User: A lone tyrosine stands among the leucines and lysines of this site on an RNA polymerase sigma-70 region 4 domain-containing protein. The binder has 84 residues.

Target sequence: MKNTYQLELNKIENKLVVGSAKLLSKVAEAVNDLQNKKPSTKEKQNLLEEIKVGLKAYQELEVLKLHFKGVPNKTIAIDFGLSEARISQLLKKTKAEWLK

Starting binder: DEEEEEEAEKALEKLLRLVEAAEAASDGDSRERARQQRKVTTVMLDLLGKLESDDVSDEVFEEALRFFRPVISFMMDVHREAAQ

In silico complex, binder last:
């Protein structure tokens, strides 16, 4: 019983760690393209959106990761410079997306 | 217009101050570096939102762009440290 529950928690944490790393790597690639490929105005806007979406998802996963480690919402909020209410909103959204 | 550009410049200044503080404080305390990276993430997102405005000049955009790579590199370094 507890071993099965613990295995599910470990799978979620692993997924979050891998997901966070992939998102940050994608953001880094978009930044390199923005600086190195002399993009058109349209391409710049697309890359900027990609960076923003990737960093937003990264932030959400890092918040969820801290939550699963047992960090209180107040502490998470201080660390990110966000309100506690904002952290609660991010957790509700991210749990729904990742836990079905 | 000028209000959107000023807000983008303020966000960039805040980002640069945070990164400088994090680099100055980075010697030996990985928990402090992780805290700074979390704050940098929020400020970077704020900057990106402001740079989406059509009212931001090419000059301010290109100035901000020069700091994207150092900021993301810092975030990646801290992320790798936290994974260890």
């Amino acid at each position: 019983m507890k071993n099965t529950y613990q295995l599910e928690l470990n799978k979620i944490e692993n997924k979050l760690v891998v997901g966070s790393a992939k998102l940050l790597s994608k953001v880094a690639e978009a930044v390199n393209d923005l600086q190195n490929k002399k993009p058109s105005t349209k391409e710049k806007q697309n890359l900027l959106e990609e960076i923003k979406v990737g960093l937003k998802a990264y932030q959400e996963l890092e918040v969820l990761k801290l939550h699963f480690k047992g960090v209180p919402n107040k502490t998470i909020a201080i660390d990110f410079g966000l309100s506690e209410a904002r952290i609660s909103q991010l957790l509700k959204k991210t749990k729904a997306e990742w836990l079905k | 217009d000028e209000e959107e550009e000023e807000e983008a410049e303020k966000a960039l200044e805040k980002l640069l101050r945070l990164v400088e503080a994090a680099e100055a404080a980075s010697d030996g305390d990985s928990r402090e570096r992780a805290r700074q990276q979390r704050k940098v993430t929020t400020v970077m997102l704020d900057l990106l939102g402001k740079l989406e405005s059509d009212d931001v000049s090419d000059e301010v955009f290109e100035e901000a762009l020069r700091f994207f790579r150092p900021v993301i590199s810092f975030m990646m370094d801290v992320h790798r440290e936290a994974a260890q």

How do they meet?

Model: The binder's second and third helices lie against the target's helices, around that tyrosine, Tyr58, and reach a loop just past the target's Phe80. All structures and binding outcomes here are computed, not measured. Each round is compared with the template, the best design so far.

User: The first round mutates the binder's isoleucine 72 to valine. Is it expected to keep, gain or lose binding?

Model: It likely keeps it. In the third helix, Ile72 touches the target's Val27, Ala28 and Leu55. The shorter valine reaches only the first two, so the Leu55 contact seems dispensable. The template stays.

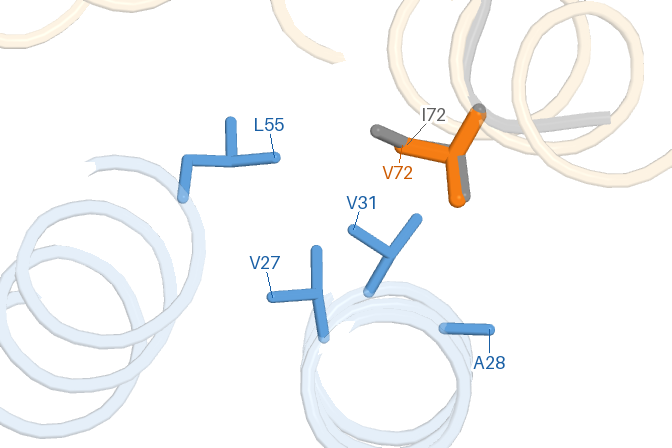
Isoleucine 72 to valine near the target's Val27, Ala28, Val31 and Leu55, with the old side chain gray, the new one orange and target residues blue. The close-ups each come from a single predicted structure, whose polar contacts are dashed; the text goes by what most predictions agree on, which may be fewer bonds.

User: Report the expected outcome of glutamate 62 to proline.

Model: Binding is likely impaired. The binder's Glu62 forms a salt bridge with the target's Lys44, while proline makes no lasting contact. Losing the charge pair may be responsible, though proline could also strain the third helix.

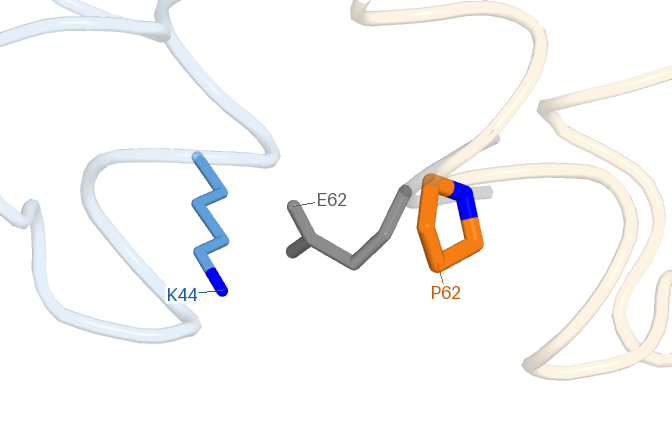
Glutamate 62 to proline beside the target's Lys44.

User: Do arginine 38 to tyrosine, methionine 44 to glutamine, leucine 51 to aspartate and arginine 69 to asparagine together improve affinity?

Model: No, predicted affinity is far poorer. In the template, Arg38 pairs with the target's Asp79 and Met44 rests on its Leu55, while Leu51 and Arg69 only graze the surface. The variant has no reliable modelled placement, so its contacts cannot explain the loss.

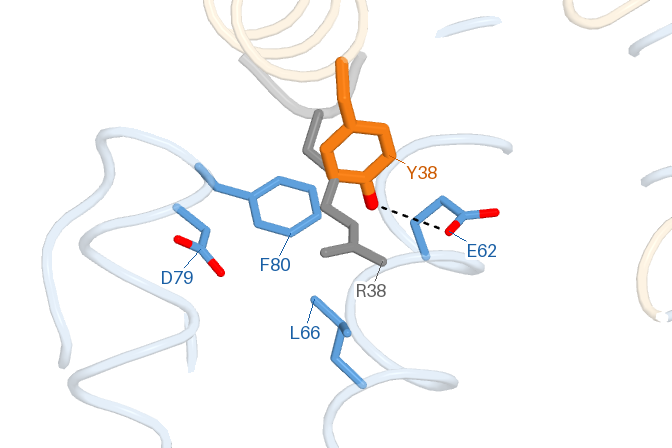
Arginine 38 to tyrosine near the target's Glu62, Leu66, Asp79 and Phe80.

User: Is binding kept, gained or lost with arginine 38 to histidine, lysine 39 to glycine, glutamate 52 to leucine and leucine 65 to methionine?

Model: It likely loses ground. His38 trades the target's Leu66 and Asp79 for Gln59, Gly39 drops a backbone hydrogen bond to Asp79, and Leu52 cannot pair with the target's Lys52. Met65 stays against the target's Leu34 and Gln35. The binder's Arg31 picks up Asp79, but its Thr42 lets go of Phe80 and Leu82. The loop region looks disturbed, though no single mutation can be blamed.

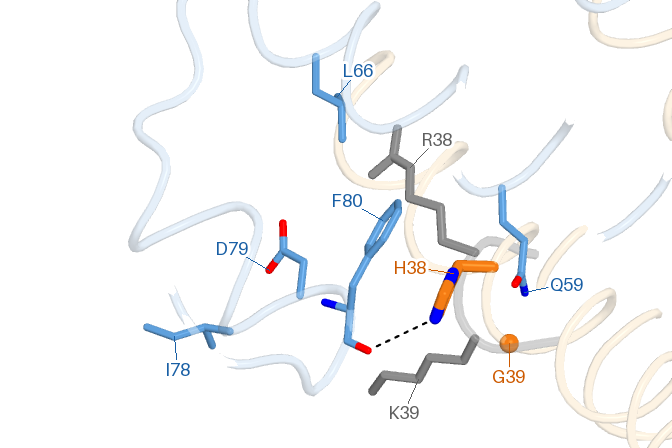
Arginine 38 to histidine and lysine 39 to glycine near the target's Gln59, Asp79 and Phe80.

User: Give the forecast for arginine 38 to phenylalanine, lysine 39 to leucine, leucine 51 to alanine and glutamate 52 to asparagine.

Model: Binding is likely impaired. Phe38 settles against the target's Gln59 and Phe80, Leu39 and Ala51 hold no contact, and Asn52 exchanges its salt bridge for a touch on the target's Leu48. Again the binder's Thr42 loses Phe80 and Leu82, hinting that a ring at 38 competes with it for space.

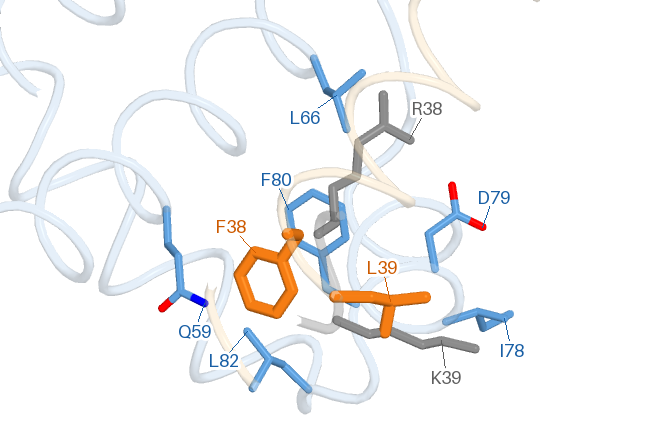
Arginine 38 to phenylalanine and lysine 39 to leucine near the target's Gln59, Asp79, Phe80 and Leu82.

User: Does leucine 48 to phenylalanine give better affinity than the template?

Model: No, predicted affinity is far poorer. The binder's Leu48, in the second helix, fits against the target's Ile51 and Lys52. Phenylalanine keeps Ile51 and reaches the target's Leu48 and Leu55, but other contacts give way: binder Phe68 with target Leu48, binder Glu62 with target Lys44, and binder Thr42 with target Leu82. The ring is probably too bulky here.

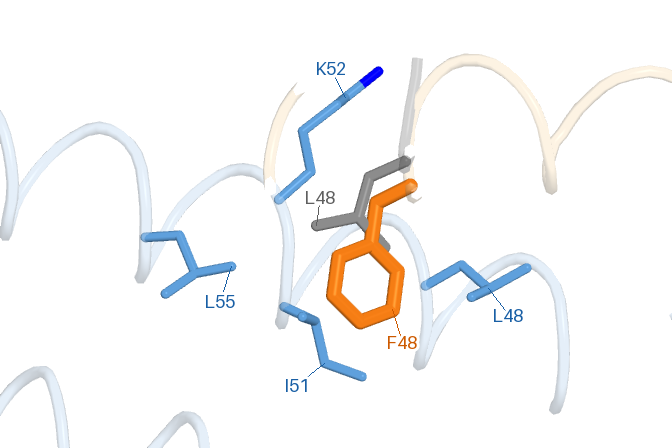
Leucine 48 to phenylalanine among the target's Leu48, Ile51, Lys52 and Leu55.

User: Should binding hold, rise or fall with arginine 35 to glutamate, glutamine 37 to lysine, threonine 42 to glutamate and leucine 65 to methionine?

Model: It likely falls sharply. Glu35 leaves the target's Asp79, and Lys37 swaps a hydrogen bond to Tyr58 for a salt bridge with the target's Glu62, close to the like-charged Lys65. Glu42 loses threonine's hydrogen bonds to the target's Gln59 and Phe80, and Met65 loses a backbone bond to Gln35. Two new acids near Asp79 are plausible culprits, but neither is isolated.

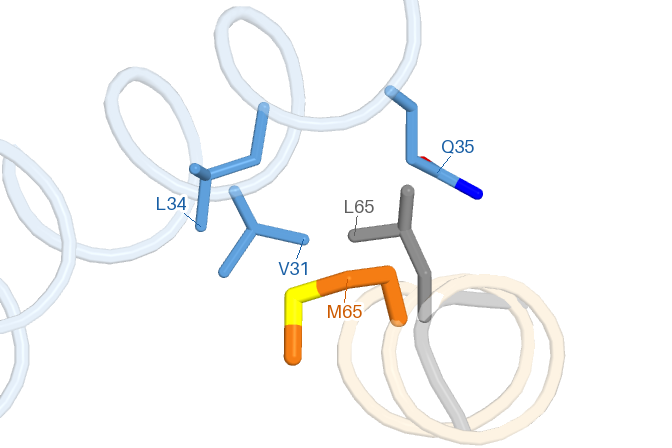
Leucine 65 to methionine near the target's Val31, Leu34 and Gln35, with the old binder laid onto the new pose.

User: Report the expected outcome of arginine 38 to alanine, threonine 42 to serine, leucine 65 to valine and phenylalanine 68 to leucine.

Model: Binding is likely impaired. Ala38 gives up the salt bridge to the target's Asp79, and Ser42 keeps its bond to Phe80 but not Gln59 or Leu82. Val65 still touches the target's Leu34 and Gln35. Phe68 spans the target's Val31, Leu34 and Leu48, whereas leucine reaches only Val31. Shrinking all four side chains may leave the interface underfilled.

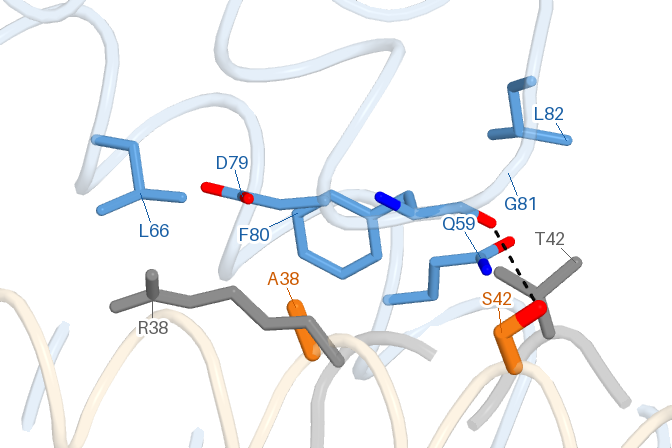
Arginine 38 to alanine and threonine 42 to serine near the target's Gln59, Asp79, Phe80 and Leu82.

User: Does leucine 45 to valine improve affinity?

Model: No, predicted affinity is about equal. Midway along the second helix, Leu45 lies across the target's Lys52, Leu55, Lys56 and Gln59. Valine retains Leu55 and Lys56, which apparently suffices. The template is unchanged.

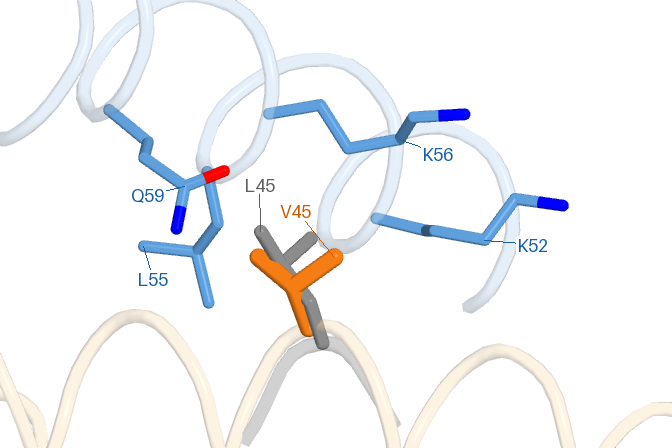
Leucine 45 to valine against the target's Lys52, Leu55, Lys56 and Gln59.

User: Is threonine 42 to valine expected to keep, gain or lose binding?

Model: It likely loses binding. The binder's Thr42 hydrogen-bonds to the target's Gln59 and the backbone of Phe80, and touches Leu82. Valine has nearly the same shape but no hydroxyl, and only brushes Gln59 and Phe80. That points to the hydroxyl as the anchor beside this loop.

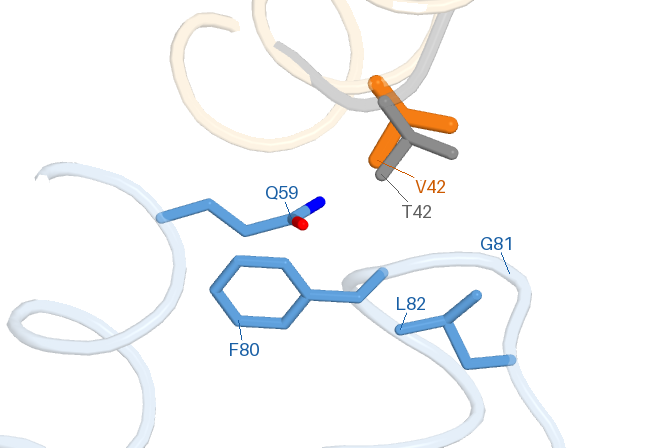
Threonine 42 to valine beside the target's Gln59, Phe80, Gly81 and Leu82.

User: Give the forecast for arginine 38 to tyrosine, leucine 45 to alanine, leucine 51 to tyrosine and leucine 65 to tyrosine.

Model: Binding is likely much impaired, and the binder shifts position. Tyr38 moves onto the target's Gln59 and Phe80, and the binder's Thr42 again loses the loop. Ala45 scarcely reaches the target's Leu55, while Tyr51 meets its Leu48 and Tyr65 its Leu34 and Gln35. Added bulk and a hollow at 45 may both contribute.

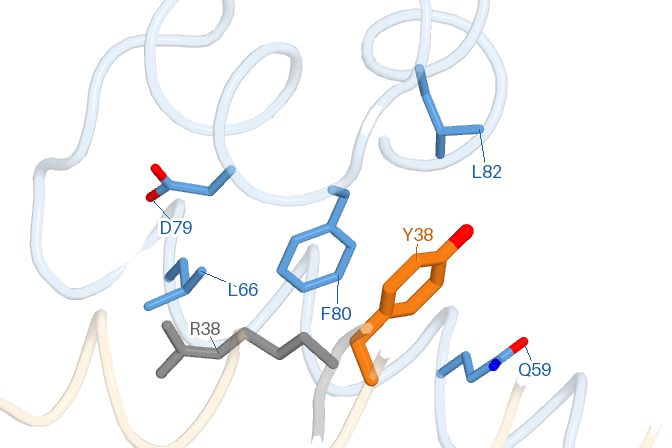
Arginine 38 to tyrosine near the target's Gln59, Leu66, Asp79, Phe80 and Leu82.

User: Does methionine 75 to isoleucine give better affinity?

Model: Yes, predicted affinity is better, and this becomes the template. In the third helix, Met75 touches the target's Leu24, Leu55 and Tyr58, while isoleucine keeps only Leu24. The binder's Thr41 gains Leu55 as its Ile72 loses it. The contacts do not readily explain the gain, though a stiffer side chain may fit more neatly.

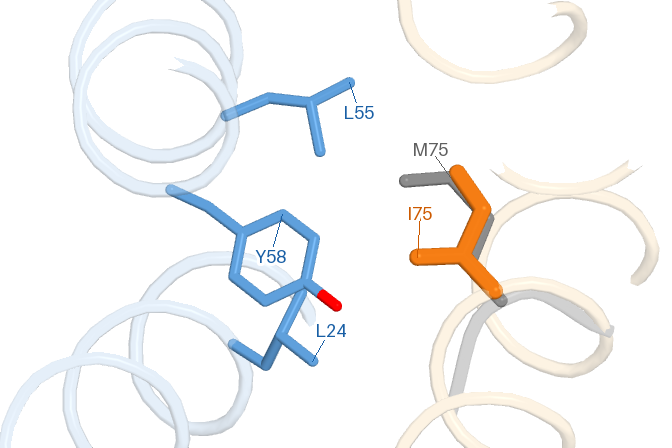
Methionine 75 to isoleucine near the target's Leu24, Leu55 and Tyr58.

User: Is binding kept, gained or lost with alanine 83 to histidine?

Model: It is likely kept. Ala83, at the binder's tip, has no lasting contact. Histidine touches the target's Val17 and hydrogen-bonds to its Lys65, but such edge contacts may be too exposed to matter. Alanine stays.

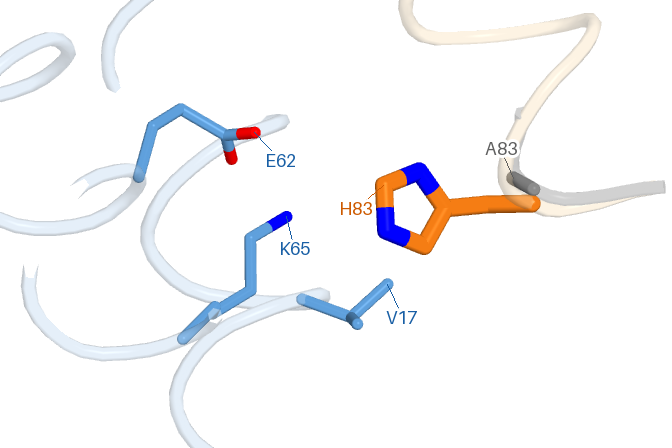
Alanine 83 to histidine near the target's Val17, Glu62 and Lys65.

User: Report the expected outcome of arginine 35 to methionine, glutamate 52 to tryptophan, phenylalanine 68 to tyrosine and arginine 69 to asparagine.

Model: Binding is likely much impaired. Met35 drifts from the target's Asp79, and Trp52 abandons its Lys52 for Leu48 and Glu49. Arg69 in this template hydrogen-bonds to the target's Asn32, Gln35 and Asn36; asparagine keeps only the Gln35 bond. Tyr68 holds the target's Val31 but loses Leu34, Leu48 and Ile51. A hydroxyl may suit that oily patch poorly, though the mutations cannot be separated.

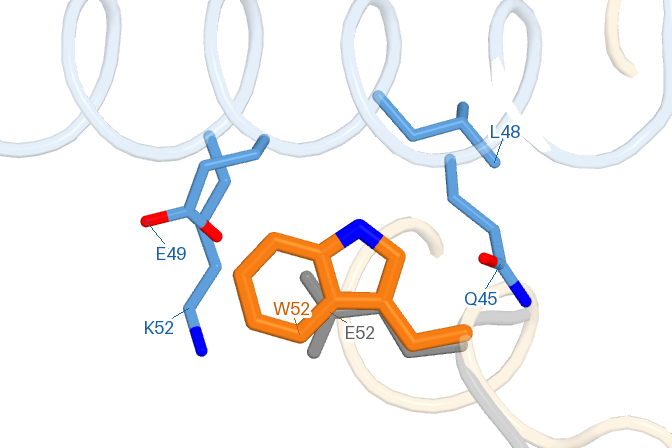
Glutamate 52 to tryptophan near the target's Gln45, Leu48, Glu49 and Lys52.

User: Do leucine 45 to methionine, phenylalanine 61 to threonine, glutamate 62 to lysine and arginine 69 to leucine improve affinity?

Model: No, predicted affinity is poorer. Met45 keeps most of leucine's contacts, and Leu69 trades hydrogen bonds for a touch on the target's Val31. Thr61 and Lys62 both lose the target's Lys44. As with proline at 62, the missing salt bridge is a reasonable suspect.

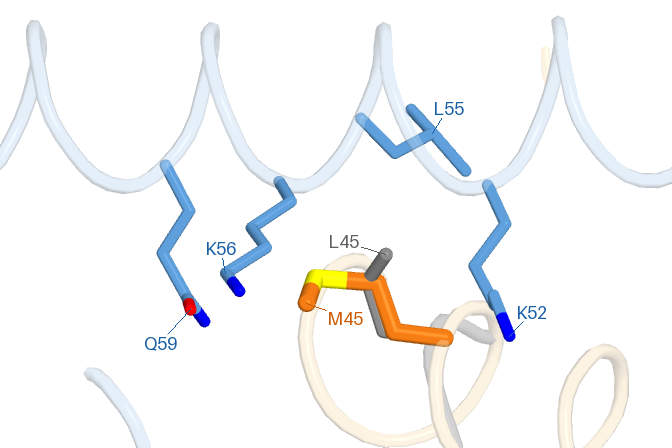
Leucine 45 to methionine against the target's Lys52, Leu55, Lys56 and Gln59.

User: Should binding hold, rise or fall with arginine 69 to serine?

Model: It likely holds. Serine gives up the hydrogen bonds to the target's Asn32, Gln35 and Asn36, only grazing Val31 and Gln35. Water may satisfy those amides equally well, so losing these bonds probably does not explain the previous two rounds. Arginine stays.

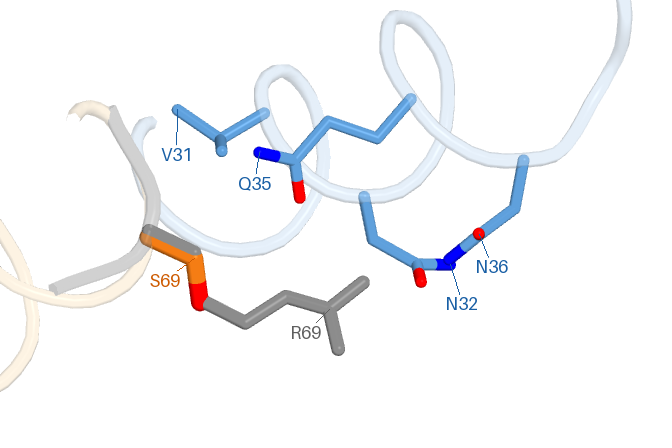
Arginine 69 to serine near the target's Val31, Asn32, Gln35 and Asn36.

User: Give the forecast for lysine 39 to tyrosine.

Model: Binding is likely comparable. The binder's Lys39 hydrogen-bonds to the backbone of the target's Ile78 and Asp79. Tyrosine holds Asp79 through its own backbone and leans on Gly81, so the lysine side chain seems replaceable. The template is unchanged.

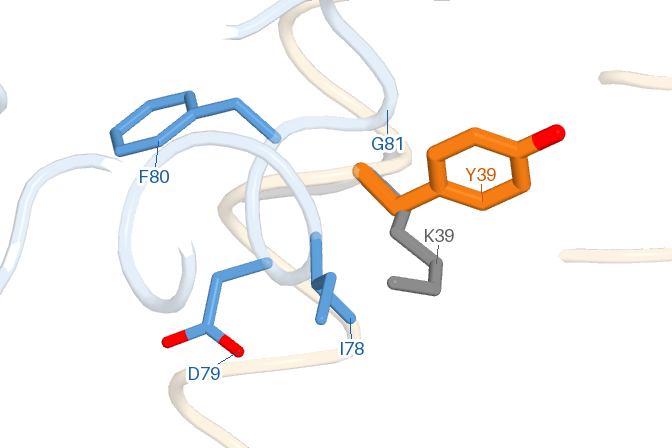
Lysine 39 to tyrosine beside the target's Ile78, Asp79, Phe80 and Gly81.

User: Do glutamate 20 to alanine, arginine 38 to alanine, glutamate 52 to glutamine and histidine 79 to phenylalanine give better affinity?

Model: Yes, predicted affinity is better, and all four carry forward. Position 20, in the first helix, makes no contact either way. Ala38 touches only the target's Phe80, so arginine's salt bridge is evidently not essential. Gln52 hydrogen-bonds to the target's Glu49 and Lys52, removing a like-charge encounter with Glu49. Phe79 forfeits histidine's hydrogen bond to the target's Tyr58 but spreads beyond Leu24 and Tyr58 onto Val17, Ser20 and Ala21. Broader packing and less repulsion could both help, but no mutation earns the credit alone.

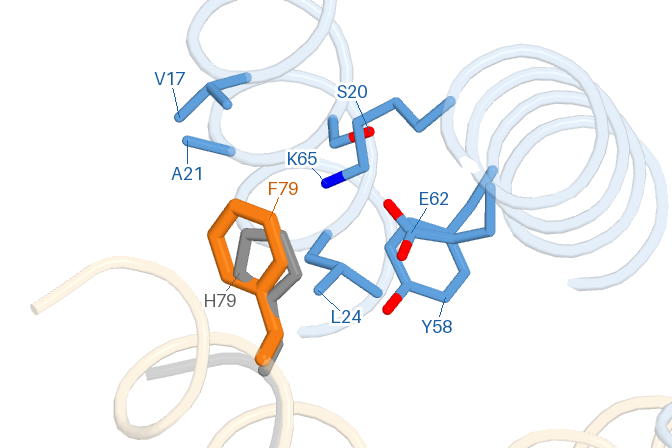
Histidine 79 to phenylalanine among the target's Val17, Ser20, Ala21, Leu24 and Tyr58.

User: Which design is best overall?

Model: This last template, which combines those four mutations with methionine 75 to isoleucine. It is predicted to bind far better than the start, with a confidently modelled interface.

Final binder: DEEEEEEAEKALEKLLRLVAAAEAASDGDSRERARQQAKVTTVMLDLLGKLQSDDVSDEVFEEALRFFRPVISFIMDVFREAAQ

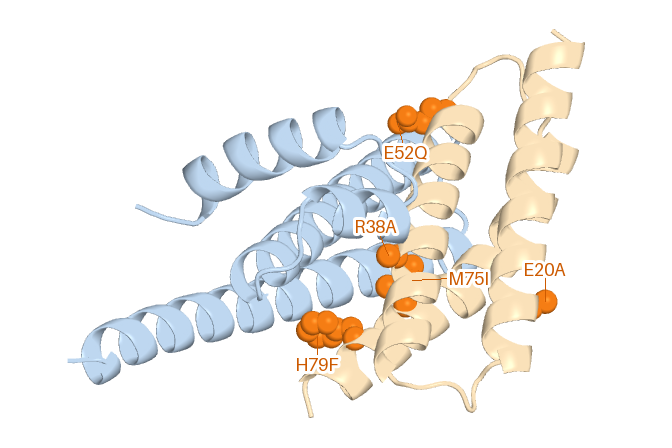
The final complex, target pale blue and binder pale orange, with side chains that differ from the start as orange spheres.

User: What does this target want from a binder?

Model: The predictions favor a closely fitted hydrophobic middle: leucine at binder position 48 against the target's Ile51, isoleucine at 75 on its Leu24 and, less certainly, phenylalanines at 68 and 79 over the Leu34 and Tyr58 patches. Positions 45 and 72 accept valine, while 39, 69 and 83 tolerate quite different side chains.

They also favor polar anchors at either end, with Thr42 bonding to the target's Gln59 and Phe80 and Glu62 pairing with its Lys44. Neutral glutamine at 52 and small alanine at 38 belong to the best combination, though neither is isolated.

They disfavor phenylalanine at 48, proline at 62 and removing the hydroxyl at 42. On evidence from combined mutations only, rings at 38 and acids facing the target's Asp79 are also best avoided.